Reshaping a nanobody against a HicB family antitoxin

The nanobody covers a patch of the target, a HicB family antitoxin from an Erysipelotrichaceae bacterium, where strands lie beside a helix. The strands offer a glycine-rich stretch of accessible backbone among nonpolar and charged side chains, while the helix presents aromatic rings and polar groups. All structures and binding outcomes here are computed, not measured.

Target sequence: MNYPMRLYTVETVEGPEWIAEFVDIFGCVGGGNTAKGALEDALINLEYYLGFVKERGEDIPQPSDYNECNGKIALRLPKSMHRRLLKLSEDEGKSLNQLILDSFERKMGGNE

Starting nanobody: EVQLVESGGGLVQAGGSLRLSCVASGITVDKNSLAWYRQPPGNERDWVATIAYSVTRYADSVKGRFTVSRDNAKNTLYLQMNSLEPEDTATYYCWDFRGGIWGQGTLVTVSS

Co-folded model of the target and the binder:
Amino acid sequence: MNYPMRLYTVETVEGPEWIAEFVDIFGCVGGGNTAKGALEDALINLEYYLGFVKERGEDIPQPSDYNECNGKIALRLPKSMHRRLLKLSEDEGKSLNQLILDSFERKMGGNE
Amino acid sequence: EVQLVESGGGLVQAGGSLRLSCVASGITVDKNSLAWYRQPPGNERDWVATIAYSVTRYADSVKGRFTVSRDNAKNTLYLQMNSLEPEDTATYYCWDFRGGIWGQGTLVTVSS
């Protein structure tokens, strides 16, 4: 199952922190110092949560609006990270969207 | 070995307050994803609140009334419960996503 996710930053006294959360799995949130780390944390948390639900014999939550996944997420970046990505985009001739997708596909096991 | 020990439950009148504690050993509460769940009598466990890094999230039924926090020096997760209602009556559990482990729970009874 593919659950919709939000991935964003919050500012803290220690600097920006990445947060990943699933809209349909209430309370399933991951965090980290990088987008990749936050995504990994959230996916691990999801795996354990779904395992607990199955062990109890409860129904697994269905993704809301399953047919309405439109491939869009809201992404907020630290200003310095945004600048660096814009520079990378120019240097490599790739869109910001493509740079981000390449990174996520590698971690999510795109060849698996 | 990971252990979570909940305490602070008791009998309280509607409108009252309680603070629950979850003392962890074998893990740190710092920057990990931890949650409070509750199991009303005769019902399934419901998510109450999550803390992941700097982010907190709450079930709609408790938002504005409950606050999750942690004390890293004491390796303890807290749930401050205010404006308690009879529907908050449940056994409250601390959950560690990464360890996939529950505490033994602490009973909260809210009388009308």

Numbering is sequential along each chain, not by an antibody scheme. Substitutions are always in the binder, and each variant is built on the best design so far.

The first variant is S54D+F97N. In CDR2, S54 hydrogen-bonds to target E17, and in CDR3, F97 rests against target N45. Predicted binding moves downward, and the starting design stays. No reliable pose emerges, so contacts cannot show which substitution is responsible.

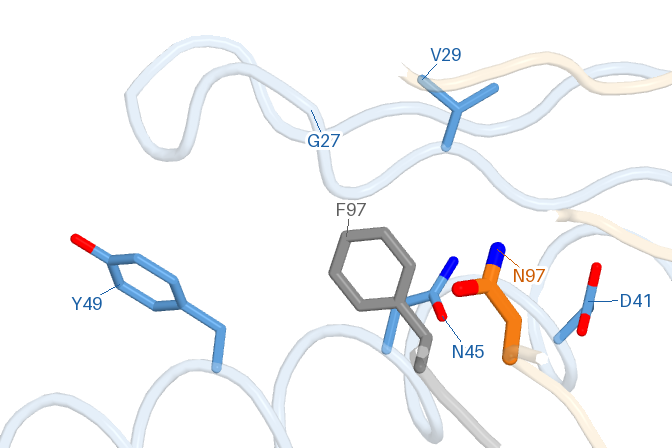
F97N near target G27, V29, D41, N45 and Y49, with the old side chain gray, the new one orange and target residues blue. In every panel, a dashed line is a polar contact in that particular model; the discussion ignores those that don't recur across predictions.

K31H+F97W changes K31, a CDR1 residue with no lasting contact, and the ring against target N45. After these substitutions, the binder shows a predicted gain in affinity, and both are carried forward. H31 only grazes target E17, but W97 lies against target G27, C28, N45 and Y49 and hydrogen-bonds to the backbone of that glycine. A larger ring with a hydrogen-bond donor plausibly suits this junction of loop and helix, though its effect is not isolated.

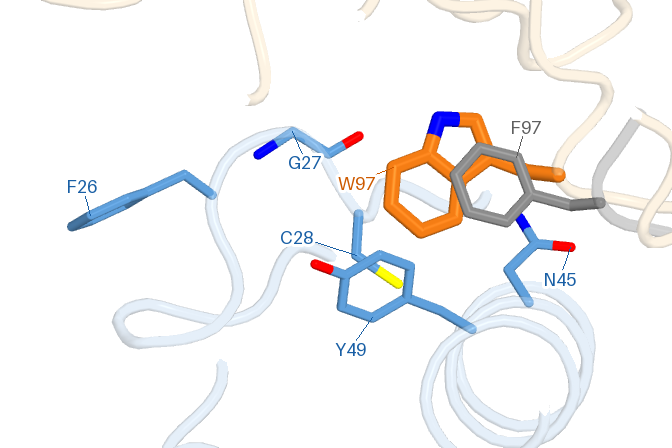
F97W with target F26, G27, C28, N45 and Y49.

Y53L replaces a CDR2 tyrosine that covers target E17, G30, G31 and D41 and hydrogen-bonds to the aspartate. When it is introduced, modelled binding is weakened. Leucine reaches only target E17 and G31, probably because a branched side chain covers flat glycine backbone less well than a ring.

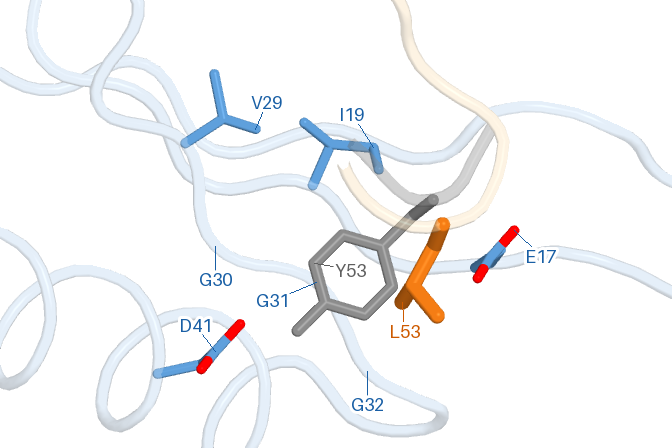
Y53L with target E17, G30, G31 and D41.

Y53F+R57Y alters the same tyrosine along with R57 in CDR2, which forms a salt bridge with target E21 and a hydrogen bond with target Y8, close to the like charge of target R6. This variant is predicted to bind less strongly than the best design so far. F53 touches target E17 and G31, while Y57 hydrogen-bonds to target Y8 and E21 and meets target V29. Losing the salt bridge may cost more than these contacts return.

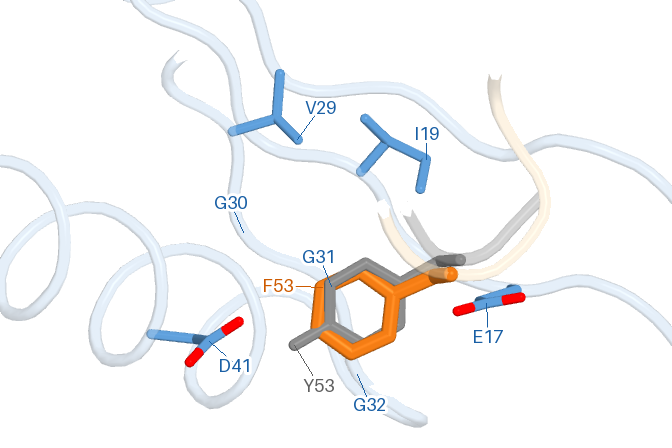
Y53F with target E17, G30, G31 and D41.

The binder is next changed by A52R+V55I+G100P. In CDR2, A52 sits against target V29 and V55 against target I19, while G100 in CDR3 skims target Y48. What follows is a large computed impairment, with no dependable pose. Arginine might crowd the strand, or proline might distort CDR3, but the effects cannot be separated.

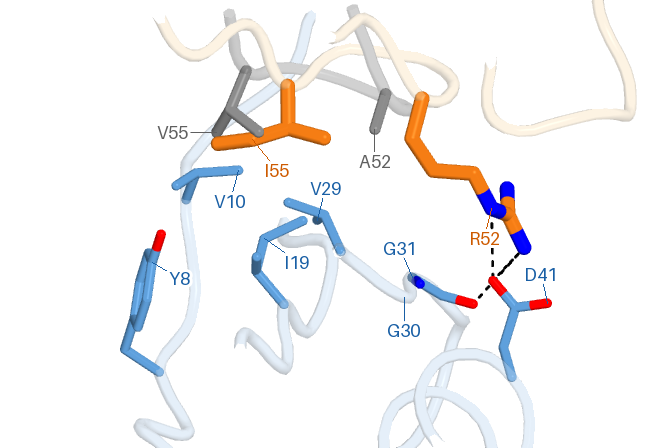
A52R+V55I with target V10, I19, V29 and G30.

Y53F alone removes the hydroxyl that bonds to target D41. In silico, this should leave affinity about the same, and it is not kept. The ring still covers target E17, G30 and G31, suggesting that it matters more than the hydroxyl. This also points to R57Y as the likely liability in Y53F+R57Y.

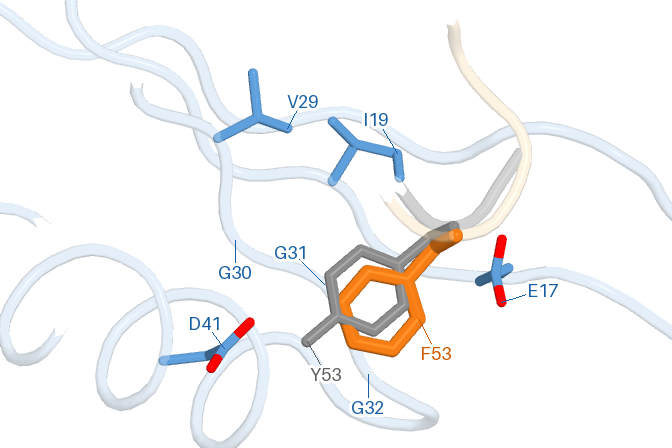
Y53F with target E17, V29, G30, G31 and D41.

S33V+S54T changes two serines: S33 in CDR1 hydrogen-bonds to the backbone of target V29, and S54 makes both backbone and side-chain bonds to target E17. The predicted direction for binding is steeply downward. V33 makes only glancing contacts, and T54 meets target T12 and retains a bond to target E17 but loses the backbone one. Either lost bond could contribute.

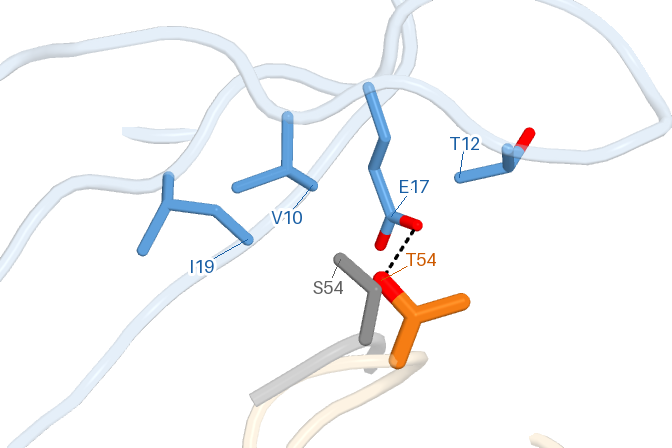
S54T with target V10, T12, E17 and I19.

S33K changes only the serine bonded to target V29. After this substitution, the binder is expected to show a large loss in affinity. Lysine gains a salt bridge with target D41, which apparently cannot replace a small hydroxyl group fitted against the strand backbone.

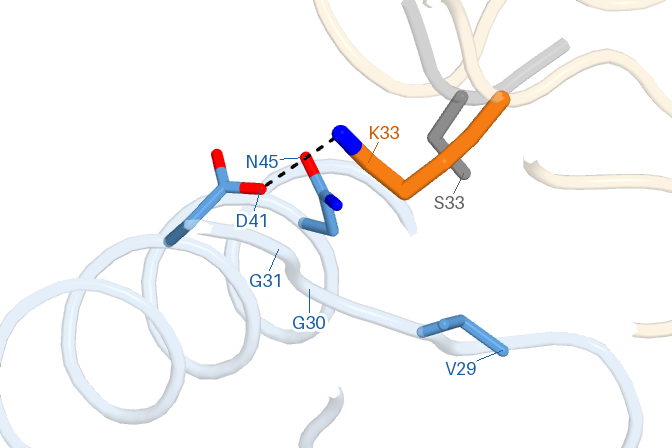
S33K with target V29, D41 and N45.

In T50S+A52P+G99S, the original T50 of CDR2 nestles against target G27 and bonds to its backbone, A52 touches target V29, and G99 of CDR3 brushes target Y48. With these substitutions, predicted binding is weakened. The pose shifts: P52 contacts target I19, V29 and G30, but binder positions 33 and 50 lose their bonds to the target backbone. New contacts elsewhere seem not to compensate.

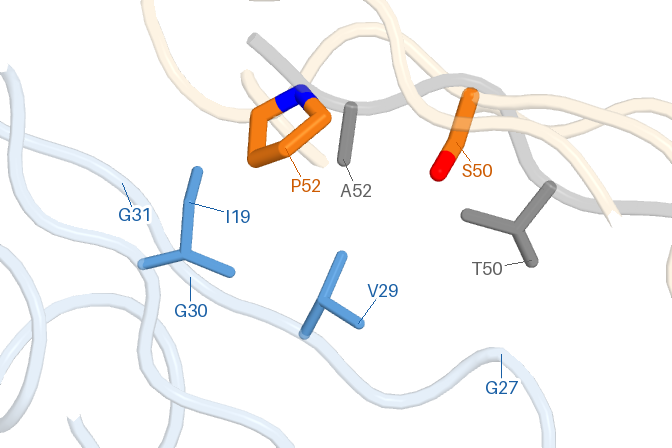
T50S+A52P with target I19, G27, V29 and G30.

S33T adds a methyl group to the serine that bonds to target V29. The variant is computed to bind less strongly than the best design so far. Threonine bonds to target D41 instead, and binder Y53 and W97 lose their hydrogen bonds. As with valine and lysine, the bond to the strand disappears, so serine's size probably matters along with its hydroxyl.

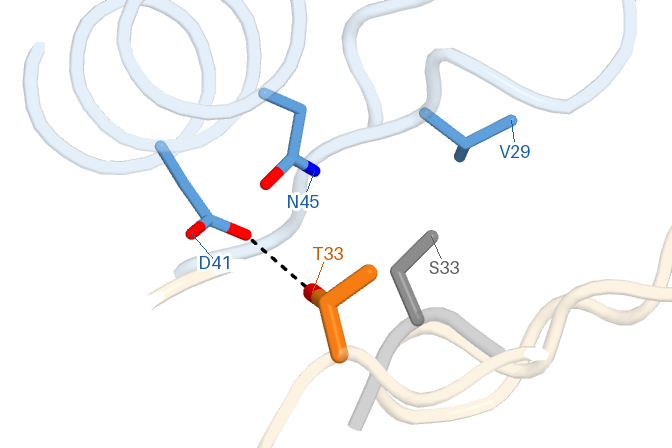
S33T with target V29, D41 and N45.

The binder is then changed by D30S+Y53F+G99D. D30 in CDR1 has no stable partner, Y53 covers the glycine-rich strand and bonds to target D41, and G99 lightly touches target Y48. What follows is a predicted enhancement, and all three are carried forward. S30 remains free, F53 keeps the strand contacts without the hydrogen bond, and D99 only brushes target Y48. These contacts do not explain the gain.

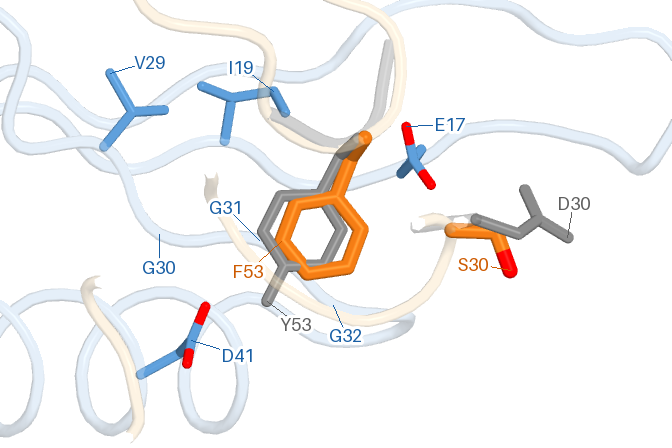
D30S+Y53F with target E17, G30, G31 and D41.

R57S+D99N removes the arginine paired with target E21 and Y8 and neutralizes the aspartate near target Y48. In silico, this should lower affinity greatly. S57 scarcely reaches target G27, N99 stays peripheral, and binder W95 and R98 each lose a contact with the helix. Together with R57Y, this suggests that the salt bridge is valuable, although D99N may share the blame.

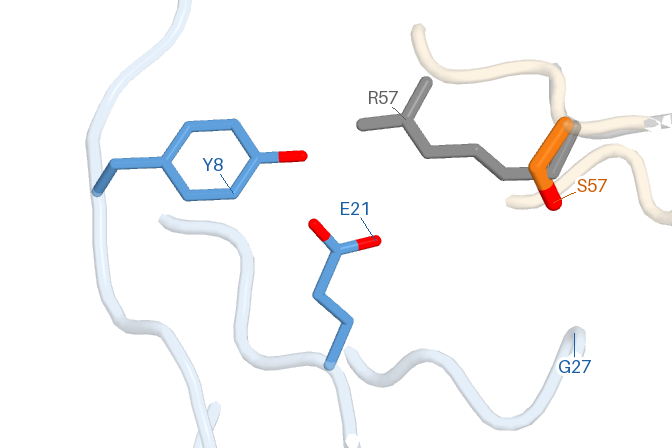
R57S with target Y8, E21 and G27.

A52G+V55L+R98S alters the residues against target V29 and I19, together with R98 in CDR3, which pairs with target D41, leans on target I44 and makes a backbone hydrogen bond to target N45. Predicted binding moves sharply downward. With no trustworthy pose, the loss of arginine's charge and a poorer fit on the strands are only possible explanations.

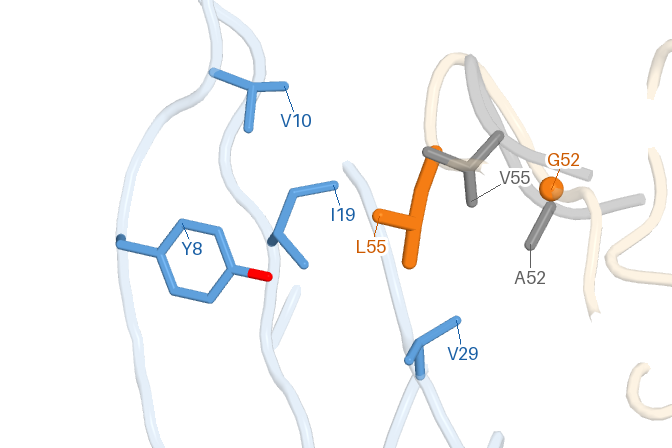
A52G+V55L with target Y8, V10, I19 and V29.

D99E lengthens the acidic side chain that grazes target Y48. After this substitution, the binder shows a modelled loss in affinity. Glutamate makes the same faint contact, leaving the cause unclear.

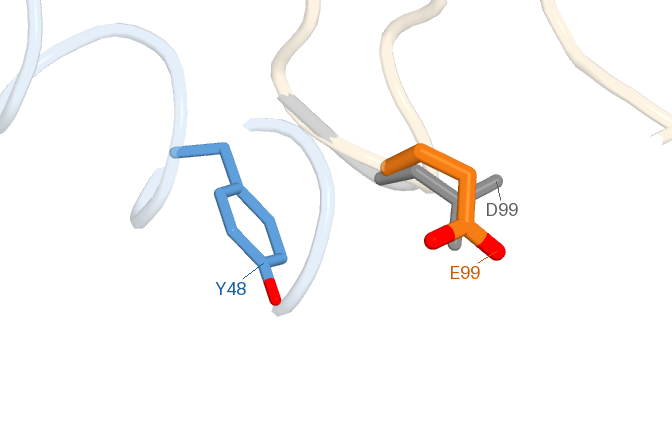
D99E with target Y48.

N32H replaces a CDR1 residue that has no persistent contact with the target. When it is introduced, predicted binding is improved, and it is kept. Histidine has no persistent contact either, so any benefit is presumably indirect, perhaps through the shape of the loop beside binder S33.

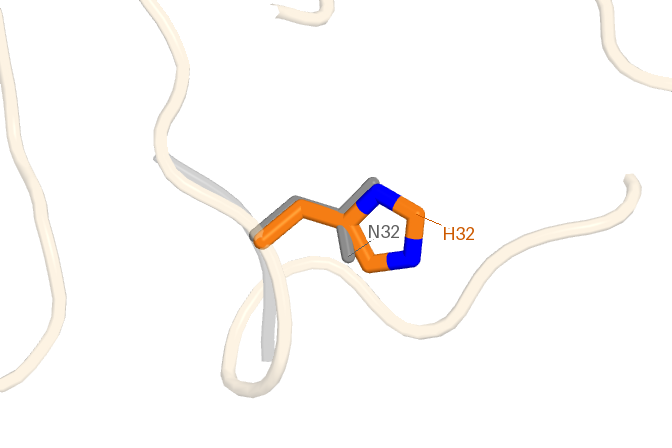
N32H, with no target residue near enough to be drawn.

S33D+A52R puts charges at two positions facing target V29, where serine bonds to the backbone and alanine makes a close contact. The variant is predicted to bind far less strongly than the best design so far. No convincing pose is found, but the result agrees with earlier signs that both positions prefer small, neutral residues.

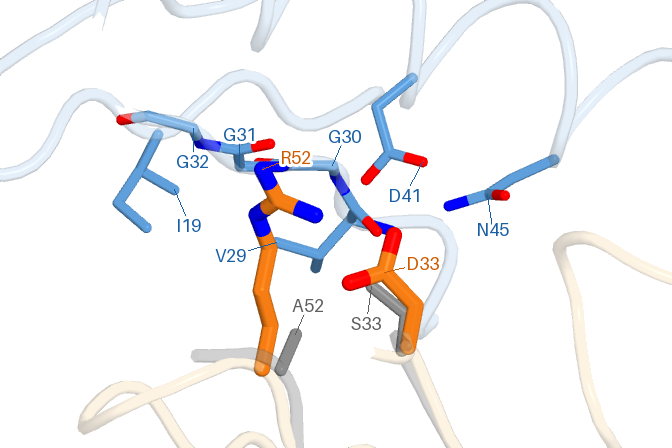
S33D+A52R laid onto the earlier design's pose, with target I19, V29, G30, D41 and N45.

The best design overall carries D30S+K31H+N32H+Y53F+F97W+G99D. Its predicted binding is far better than that of the starting nanobody, and its interface is modelled with moderate confidence.

Final sequence: EVQLVESGGGLVQAGGSLRLSCVASGITVSHHSLAWYRQPPGNERDWVATIAFSVTRYADSVKGRFTVSRDNAKNTLYLQMNSLEPEDTATYYCWDWRDGIWGQGTLVTVSS

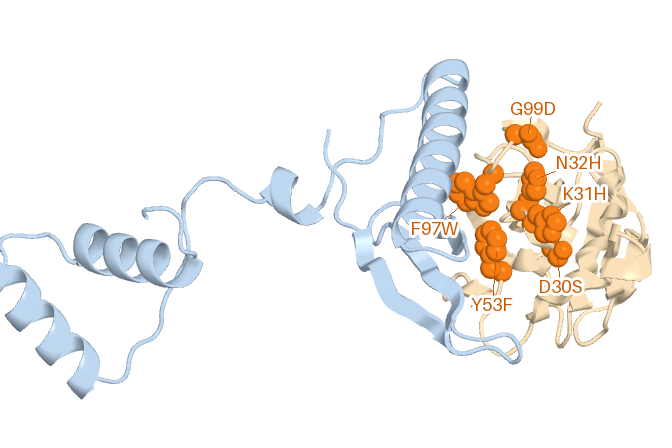
The final complex, with the target pale blue, the binder pale orange and side chains that differ from the start as orange spheres.

Against this target, the predictions favor a binder that fits closely along the accessible backbone: serine at 33 bonding to target V29, threonine at 50 bonding to target G27, alanine at 52, and an aromatic ring at 53 over target G30 and G31. Binder S54 bonds to target E17, V55 meets target I19, and arginines at 57 and 98 pair with target E21 and D41. Tryptophan at 97 spans the target's loop and helix, while binder Y37, W47, W95 and W102, none of them varied, cover the target's aromatic side chains.

The predictions also favor histidine at 32 and aspartate over glutamate at 99, for reasons the contacts do not reveal. They argue against enlarging S33, exchanging the ring at 53 for leucine and, on the less certain evidence of combined substitutions, disturbing A52 or S54 or removing either arginine.